A minibinder for PTS transporter subunit EIIB

The starting design is a 94-residue minibinder, built from a β-sheet and a helix, that lays its first strand alongside a strand near the end of its target, the PTS transporter subunit EIIB from Lactobacillales. None of the binders described here has been made or assayed, and all structures and effects on binding are predictions.

Target sequence: MAKNYDQLAKTIIKDVGGKDNVNSVVHCATRLRFKLKDEKKADDDVLKNTDGVVTVVKAGGQYQAVIGNEVADVYDVVLKEGDFSGGGEMLMTTAKMITLVLLIKPFR

Starting design: DDYEEEYEVTVNFQEYSDGTASATIPVNDDILLEADLDKNGKLLVEKYDRSNGAKFLGSIEFDFDPKDFDVDLDDIDEVKRLVRRLIRLKRKLQ

In silico complex, binder last:
């Protein structure tokens, strides 16, 4: 029943160029967000095709692996496998949760 | 567009020490939007199908005027307007 994320975490770390290529990593609701030393060392195509990774997004100097609902569990294993607990170069400085009631058209 | 439904949406807004920001908008049980704004005002909005293992459905890139980004998160009407705009942008691509 419990998922084992060890292999996924190891694959992600390898495909972003190895633990030495990672300055920091945080996560949002769906994504691992890496600050890499050299994004050219990451293998975008391999990571996009990894089971458990939805896609890769590069925006604003972040290298992002989209994981989905399991991202918090994957993140915990990534921290352990990469030993990133001492890295704080990129931190979430503000986080707010805002509940809205919206009137919108249904999606197709 | 004469038919609308009421959705209760909890939006997560994040800012990061590298000058970027993000918003995660689970519109309903099936659709999630992620918006990423860089410090230069470039906005990327992505759509995912949550019901099928978080399948990527598409994206749109939009140049955001920095003045339009200055949304007061304590002003619920400004936040509602921003979120509705993000949702409508993706719909227009379909």
């Amino acid at each position: 029943m419990a998922k084992n994320y060890d292999q996924l975490a190891k694959t992600i770390i390898k495909d972003v160029g190895g633990k030495d290529n990672v300055n920091s990593v945080v996560h949002c609701a769906t994504r691992l967000r890496f600050k890499l030393k050299d994004e050219k060392k990451a293998d975008d195509d391999v990571l996009k095709n990894t089971d458990g990774v939805v896609t890769v997004v590069k925006a604003g100097g972040q290298y992002q692996a989209v994981i989905g609902n399991e991202v918090a569990d994957v993140y915990d294993v990534v921290l352990k496998e990469g030993d990133f607990s001492g890295g704080g170069e990129m931190l979430m400085t503000t986080a707010k949760m805002i509940t809205l009631v919206l009137l919108i058209k249904p999606f197709r | 567009d004469d038919y609308e439904e009421e959705y209760e949406v909890t939006v997560n807004f994040q800012e990061y020490s590298d000058g970027t920001a993000s918003a995660t908008i689970p519109v309903n049980d099936d659709i999630l939007l992620e918006a990423d704004l860089d410090k230069n005002g470039k906005l990327l909005v992505e759509k995912y199908d949550r019901s099928n293992g978080a399948k990527f459905l598409g994206s749109i890139e939009f140049d955001f005027d920095p003045k339009d980004f200055d949304v007061d998160l304590d002003d619920i009407d400004e936040v509602k307007r921003l979120v509705r705009r993000l949702i409508r942008l993706k719909r227009k691509l379909q």

Binder residues E5 to S17 form a ladder of backbone hydrogen bonds with the target stretch from I104 back to L91. The binder's helix covers the hydrophobic side chains of that stretch, I98, L100, L102 and I104, while the target's F107 rests against binder V27, I31, K47 and I87. Elsewhere the binder's sheet faces a basic patch on the target. There, binder E34, D36 and E46 form salt bridges with one or both of target R31 and R33, and binder D18 pairs with target K35.

Each step applies its mutations to the running best, which at first is the starting design. Mutations always refer to the binder.

Step 1. With Y3F, E5M and V11S, the design ranks far lower. Binder Y3 only grazes the target, whereas E5 and V11 pair through their backbones with target I104 and I98. The mutant has no reliable predicted placement, so its contacts are unknown. Serine favors a strand less than valine does and may loosen the pairing, but the mutations cannot be judged separately.

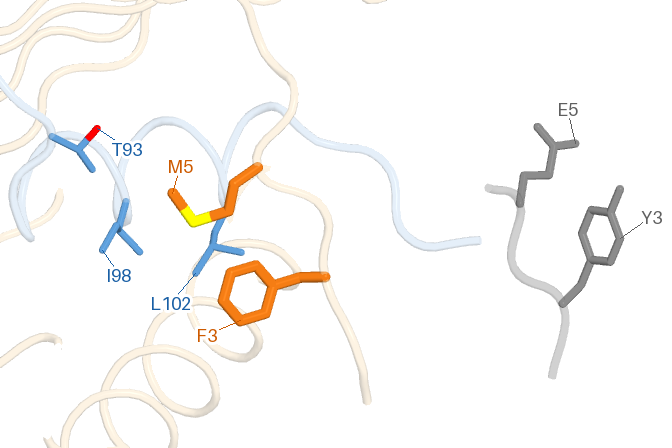
Y3F and E5M near target T93, I98 and L102, with the old binder laid onto the new pose, old side chains in gray, new ones in orange and target residues in blue. The close-ups each come from a single predicted structure, whose polar contacts are dashed; the text goes by what most predictions agree on, which may be fewer bonds.

Step 2. E5S, V11W and E15L bring computed binding down. All three lie in the pairing strand, and binder E15 also hydrogen-bonds to target T94 through its side chain, which leucine cannot do. That loss may contribute, although the new complex is too uncertain to show it.

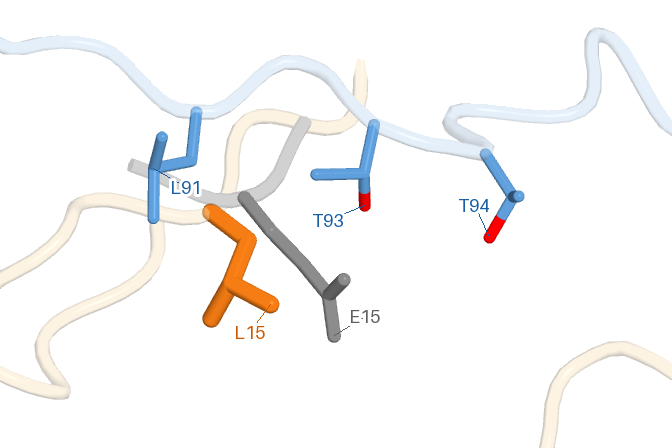
E15L beside target L91, T93 and T94.

Step 3. The combination Y7L, K47L and R50N is inferior by the score. In the starting design, binder Y7 lies against target I104, binder K47 meets target F107, and binder R50 just reaches target N69. The leucines might seem suited to such hydrophobic neighbors, but no dependable arrangement emerges, and the contacts leave the decline unexplained.

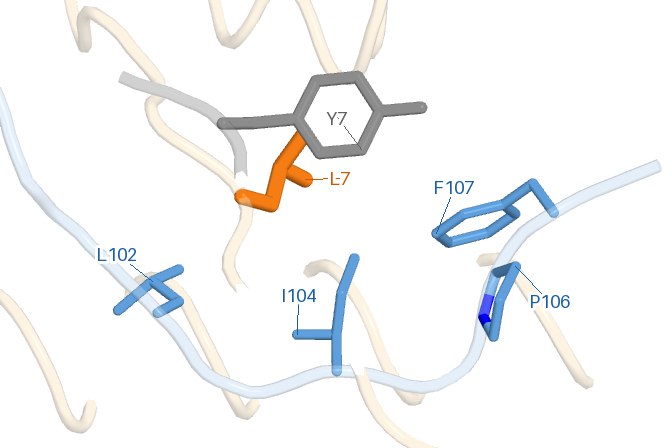
Y7L with target L102, I104, P106 and F107.

Step 4. Computed binding goes down with K47L, V79A and K92E. In the binder's helix, V79 covers target I98 and L100, while K92 has no lasting contact. Alanine would cover less of that surface, and K47L again alters a neighbor of target F107. Either could matter, but the mutant's position on the target is unresolved.

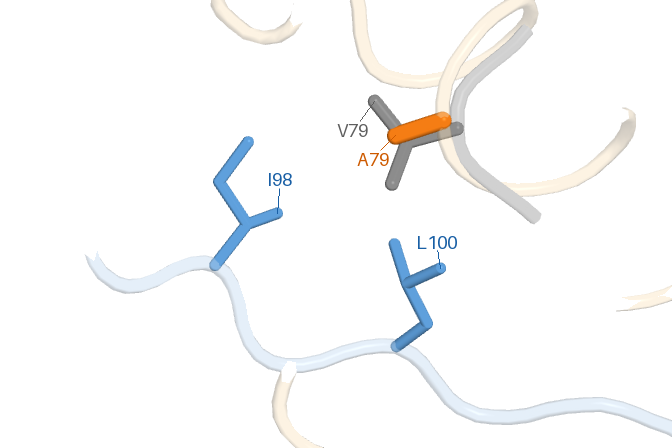
V79A opposite target I98 and L100.

Step 5. A design carrying E6Y, D36Q and I87V ranks far lower. Binder E6 originally touches target V101 and L103, D36 pairs with the target arginines R31 and R33, and I87 leans on the target's F107. Glutamine removes a complementary charge and valine shortens a hydrophobic side chain. Both are plausible costs, with no trustworthy structure to tell them apart.

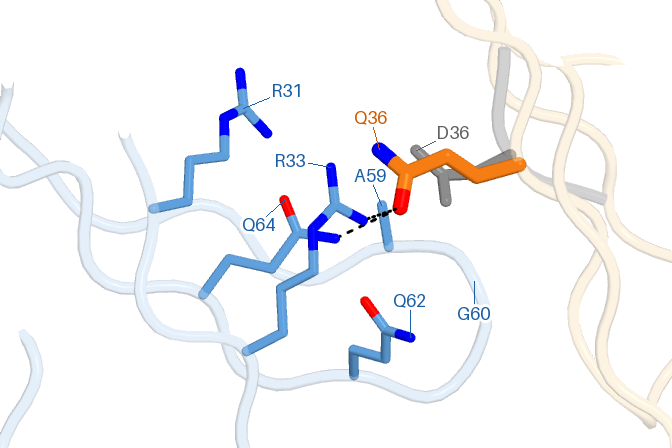
D36Q among target R31, R33, A59, G60, Q62 and Q64.

Step 6. L32F, D36K and E46D together are inferior by the score. Binder L32 has only a glancing contact with target T30, but the other positions face the basic patch. Lysine puts a positive charge where target R31 and R33 had an acidic partner, and the shorter aspartate may reach R31 less easily. These are inferences from chemistry, since the mutant cannot be placed with confidence.

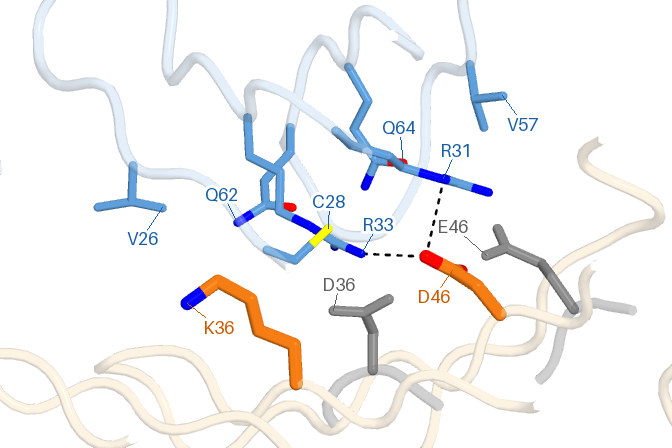
D36K and E46D with target R31, R33, V57 and their neighbors.

Step 7. After V27M and L44P, computed binding goes down sharply. Binder V27 helps to seat target F107, and binder L44 scarcely meets target V57. No credible complex is obtained. Proline lacks the amide hydrogen used in sheet bonding, so it may distort the binder strand that presents E46 and Y48 to target R31.

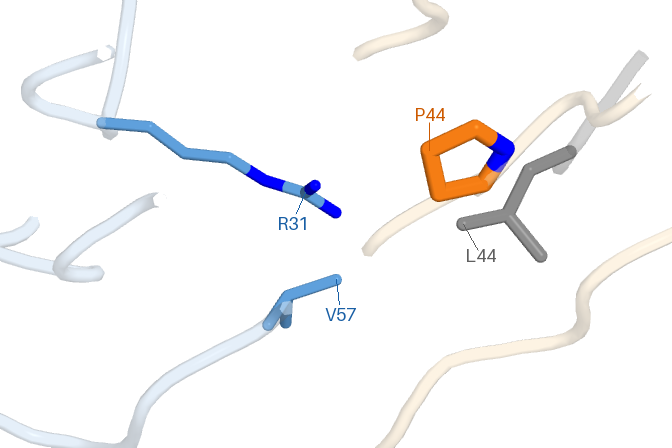
L44P near target R31 and V57.

Step 8. The pair E78A and R91Q ranks higher than the starting design and gives the new running best. Binder position 78 has no steady contact in either form. Binder Q91 keeps the arginine's hydrogen bond to the backbone of target K105 and shifts its packing from K105 to F107. Binder K47 gains a hydrogen bond to the backbone of target R108, while binder S17 and K80 lose contacts with target E89 and L100. A closer fit around the target's tail may explain the gain, though neither mutation is tested alone.

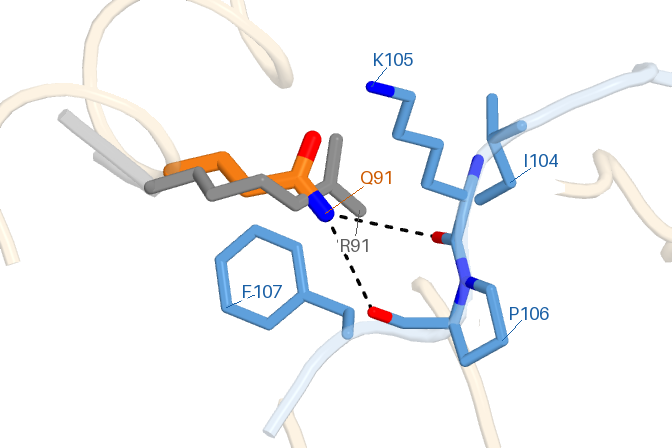
R91Q alongside target I104, K105, P106 and F107.

Step 9. Adding E4F, N12Y and L73P makes the design inferior by the score. Binder F4 exchanges target L103 for K105, Y12 loses the target's A29, and P73 no longer reaches the target's I98. The salt bridge from binder D74 to target K96 also disappears. The helix picks up contacts with target L100 and L102, apparently too little to compensate.

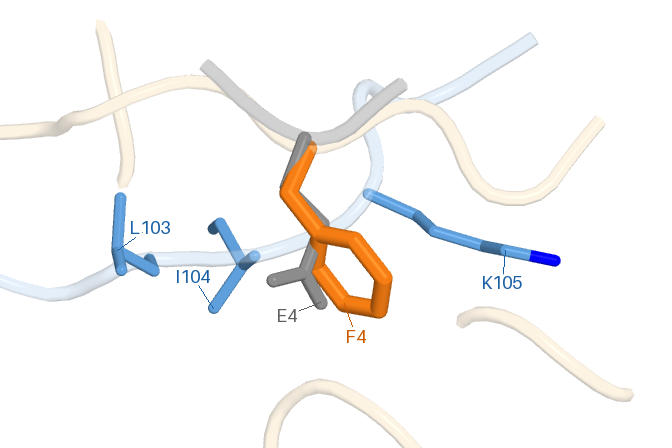
E4F next to target L103, I104 and K105.

Step 10. E5M, N28D and D36P send computed binding far down, leaving no well-defined complex. Binder E5 belongs to the strand pairing, and N28 merely brushes target F107. Proline at binder position 36 removes an acid from beside the target arginines and may also disrupt its own strand. Glutamine, lysine and proline here have each accompanied a decline, which suggests that the charge matters.

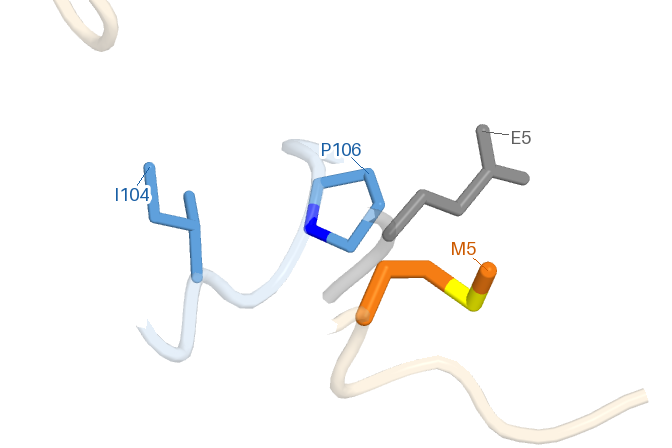
E5M beside target I104 and P106.

Step 11. The variant with V9Y, V11W and A54F ranks far lower. Binder V9 and V11 pair with target L100 and I98, and binder A54 lies at the edge of target V54. Three large aromatic side chains arriving together may crowd the interface or the binder's own core, but the predicted geometry is too doubtful to locate a clash.

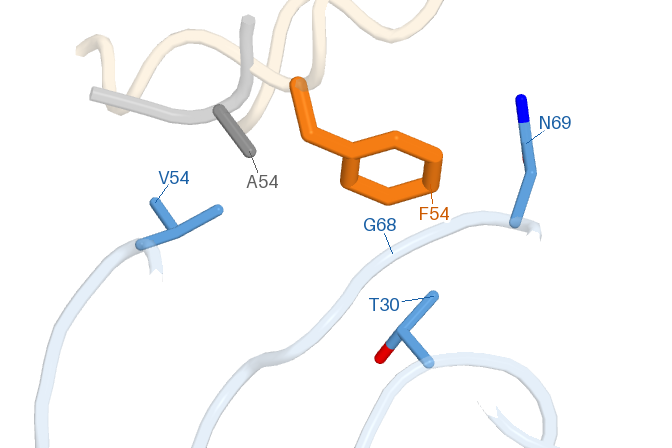
A54F with target T30, V54, G68 and N69.

Step 12. Computed binding goes up with V9F, N12E and Q14N, and all three are carried forward. Binder F9 retains the backbone bond to target L100 and now packs against L100 as well as L102. Binder E12 adds contact with target C28 and a hydrogen bond to the backbone of A29, while binder position 14 moves from target C28 to M92. Fuller hydrophobic coverage and the new polar bond may both help. Position 9 evidently has room for a ring, so bulk there is unlikely by itself to explain step 11.

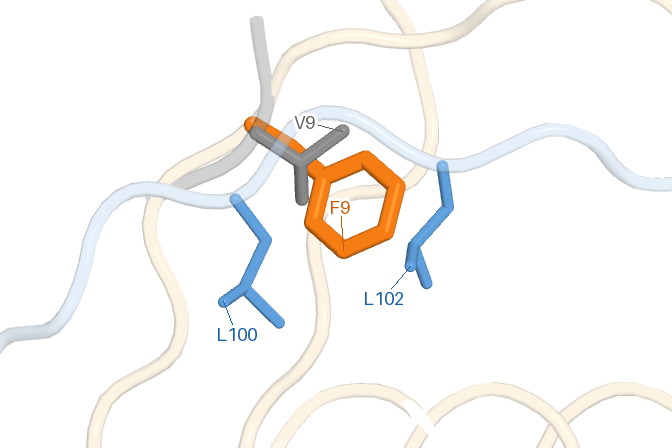
V9F against target L100 and L102.

Step 13. Y7K, A54L and K90G prove superior by the score and join the running best. Binder K7 preserves the backbone bond to target L102 and the packing against I104, presumably through its aliphatic stem. Binder L54 extends beyond target V54 to touch T30 and G68, while binder G90 only skims target F107. Binder Y48 regains a contact with target V66 that lapsed in step 12, and binder D74 loses its salt bridge. The leucine's wider reach is a plausible source of the gain, but it is not isolated.

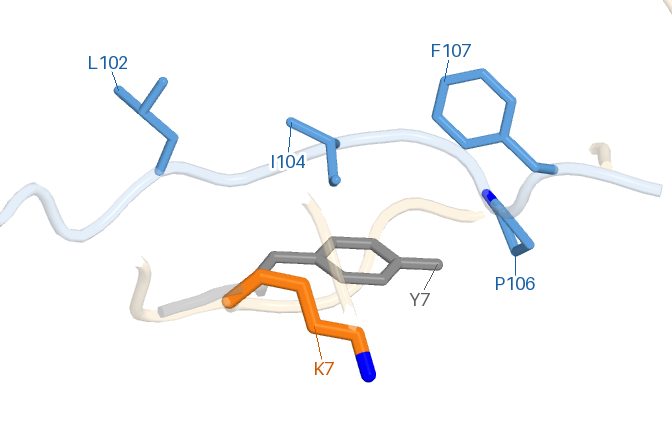
Y7K with target L102, I104, P106 and F107.

Step 14. With F9V, T20S and E46N, the design is far inferior by the score. Returning to valine gives up side-chain packing against target L100, and neutral N46 loses the salt bridge to target R31 and most of its contact with V57. Binder E12 also comes away from target A29. Binder S20 gains a hydrogen bond to target Q62, but the combined losses seem to outweigh it.

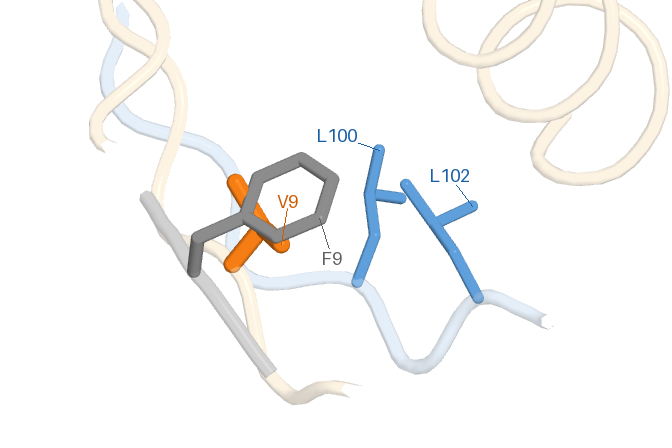
F9V against target L100 and L102.

Step 15. Combining E46N with V79A takes computed binding down. Binder position 46 again loses its salt bridge, and A79 hardly reaches target I98 and L100, which valine covers. Binder E34 and D36 now form salt bridges with target R31, yet the design does not recover. Either they are imperfect substitutes for E46, or the thinner helix packing carries the cost, or both.

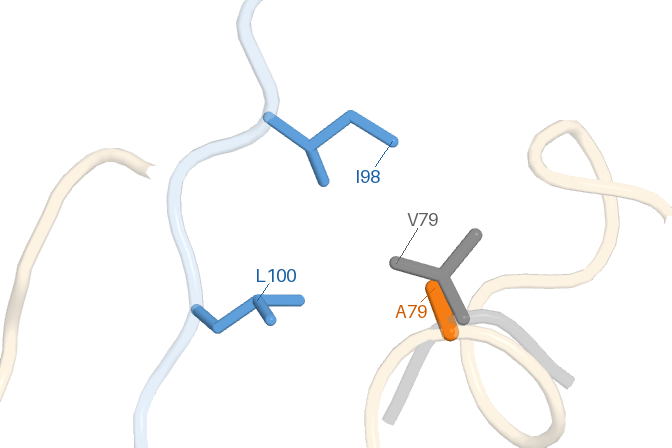
V79A facing target I98 and L100.

Step 16. E15T and S59E leave the ranking essentially unchanged and are not kept. Binder T15 maintains the backbone pairing with target T93 and T94 and makes further hydrogen bonds to them, while binder position 59 has no regular contact before or after. Extra hydrogen bonds need not bring a net gain, perhaps because they replace bonds to water.

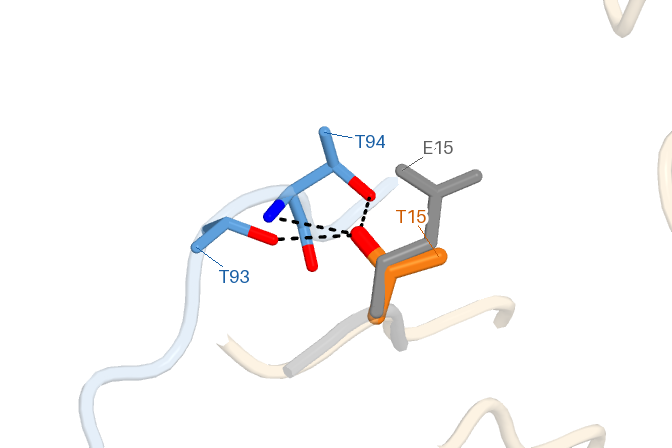
E15T beside target T93 and T94.

Step 17. The design with E15K and E46S ranks lower. Binder K15 keeps the backbone pairing but gives up the side-chain hydrogen bond and packing with target T94. Binder S46, short and neutral, loses the salt bridge to target R31 and the contact with V57. Binder E34 and D36 again take up the arginine without restoring the ranking, which hints at a particular value for glutamate at position 46.

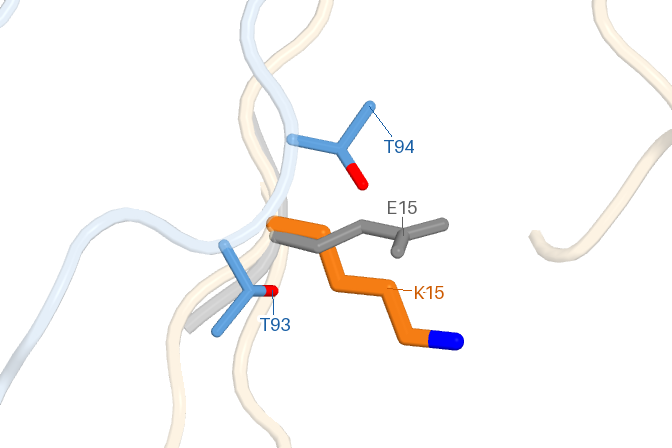
E15K next to target T93 and T94.

Step 18. Under Y3H, E46R and V79L, computed binding goes down steeply. Binder R46 still touches target V57 but brings a positive charge close to R31, which loses its hydrogen bond from binder Y48. Binder H3 has little of the tyrosine's contact with target P106, and binder L79 meets target I98 but not L100. Charge repulsion probably contributes, along with poorer packing.

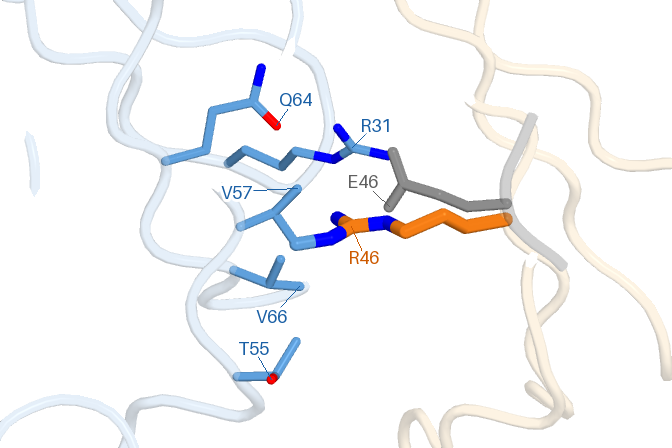
E46R among target R31, T55, V57, Q64 and V66.

The overall best is the design from step 13, which carries Y7K, V9F, N12E, Q14N, A54L, E78A, K90G and R91Q. It ranks far higher than the starting design, and its interface is predicted with confidence.

Final design: DDYEEEKEFTVEFNEYSDGTASATIPVNDDILLEADLDKNGKLLVEKYDRSNGLKFLGSIEFDFDPKDFDVDLDDIDAVKRLVRRLIRLGQKLQ

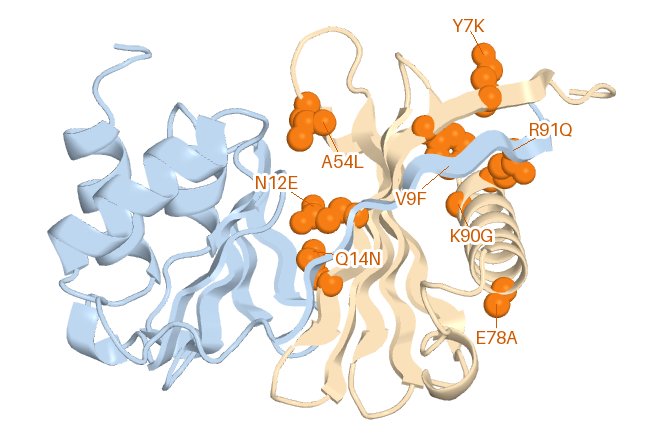
The whole final complex, with the target in pale blue, the binder in pale orange and the side chains that differ from the start as orange spheres.

Against this target, the predictions favor a binder strand that pairs along target L91 to I104, backed by hydrophobic side chains that cover target I98, L100 and L102. Phenylalanine at binder position 9 and valine at 79 suit this role, assisted by L73, I76 and V83. At 79, both alanine and leucine cover less than valine. Toward the target's tail, binder V27, I31 and I87 give F107 a nonpolar seat, and Q91 supplies a hydrogen bond to the target backbone.

Opposite target R31, R33 and K35, the predictions favor acids at binder positions 18, 34, 36 and 46. Glutamate at 46 offers both charge for target R31 and enough length to lie against V57, and every design that replaces it ranks lower. Around target A29, T30 and V54, the favored design presents a hydrogen-bonding glutamate at binder position 12 and a leucine at 54.

The changes to avoid are neutral or positive residues at binder positions 36 and 46, proline within the strands, and reduced coverage of the target's hydrophobic strand. Because mutations are always tested in groups, each single-residue preference remains an inference.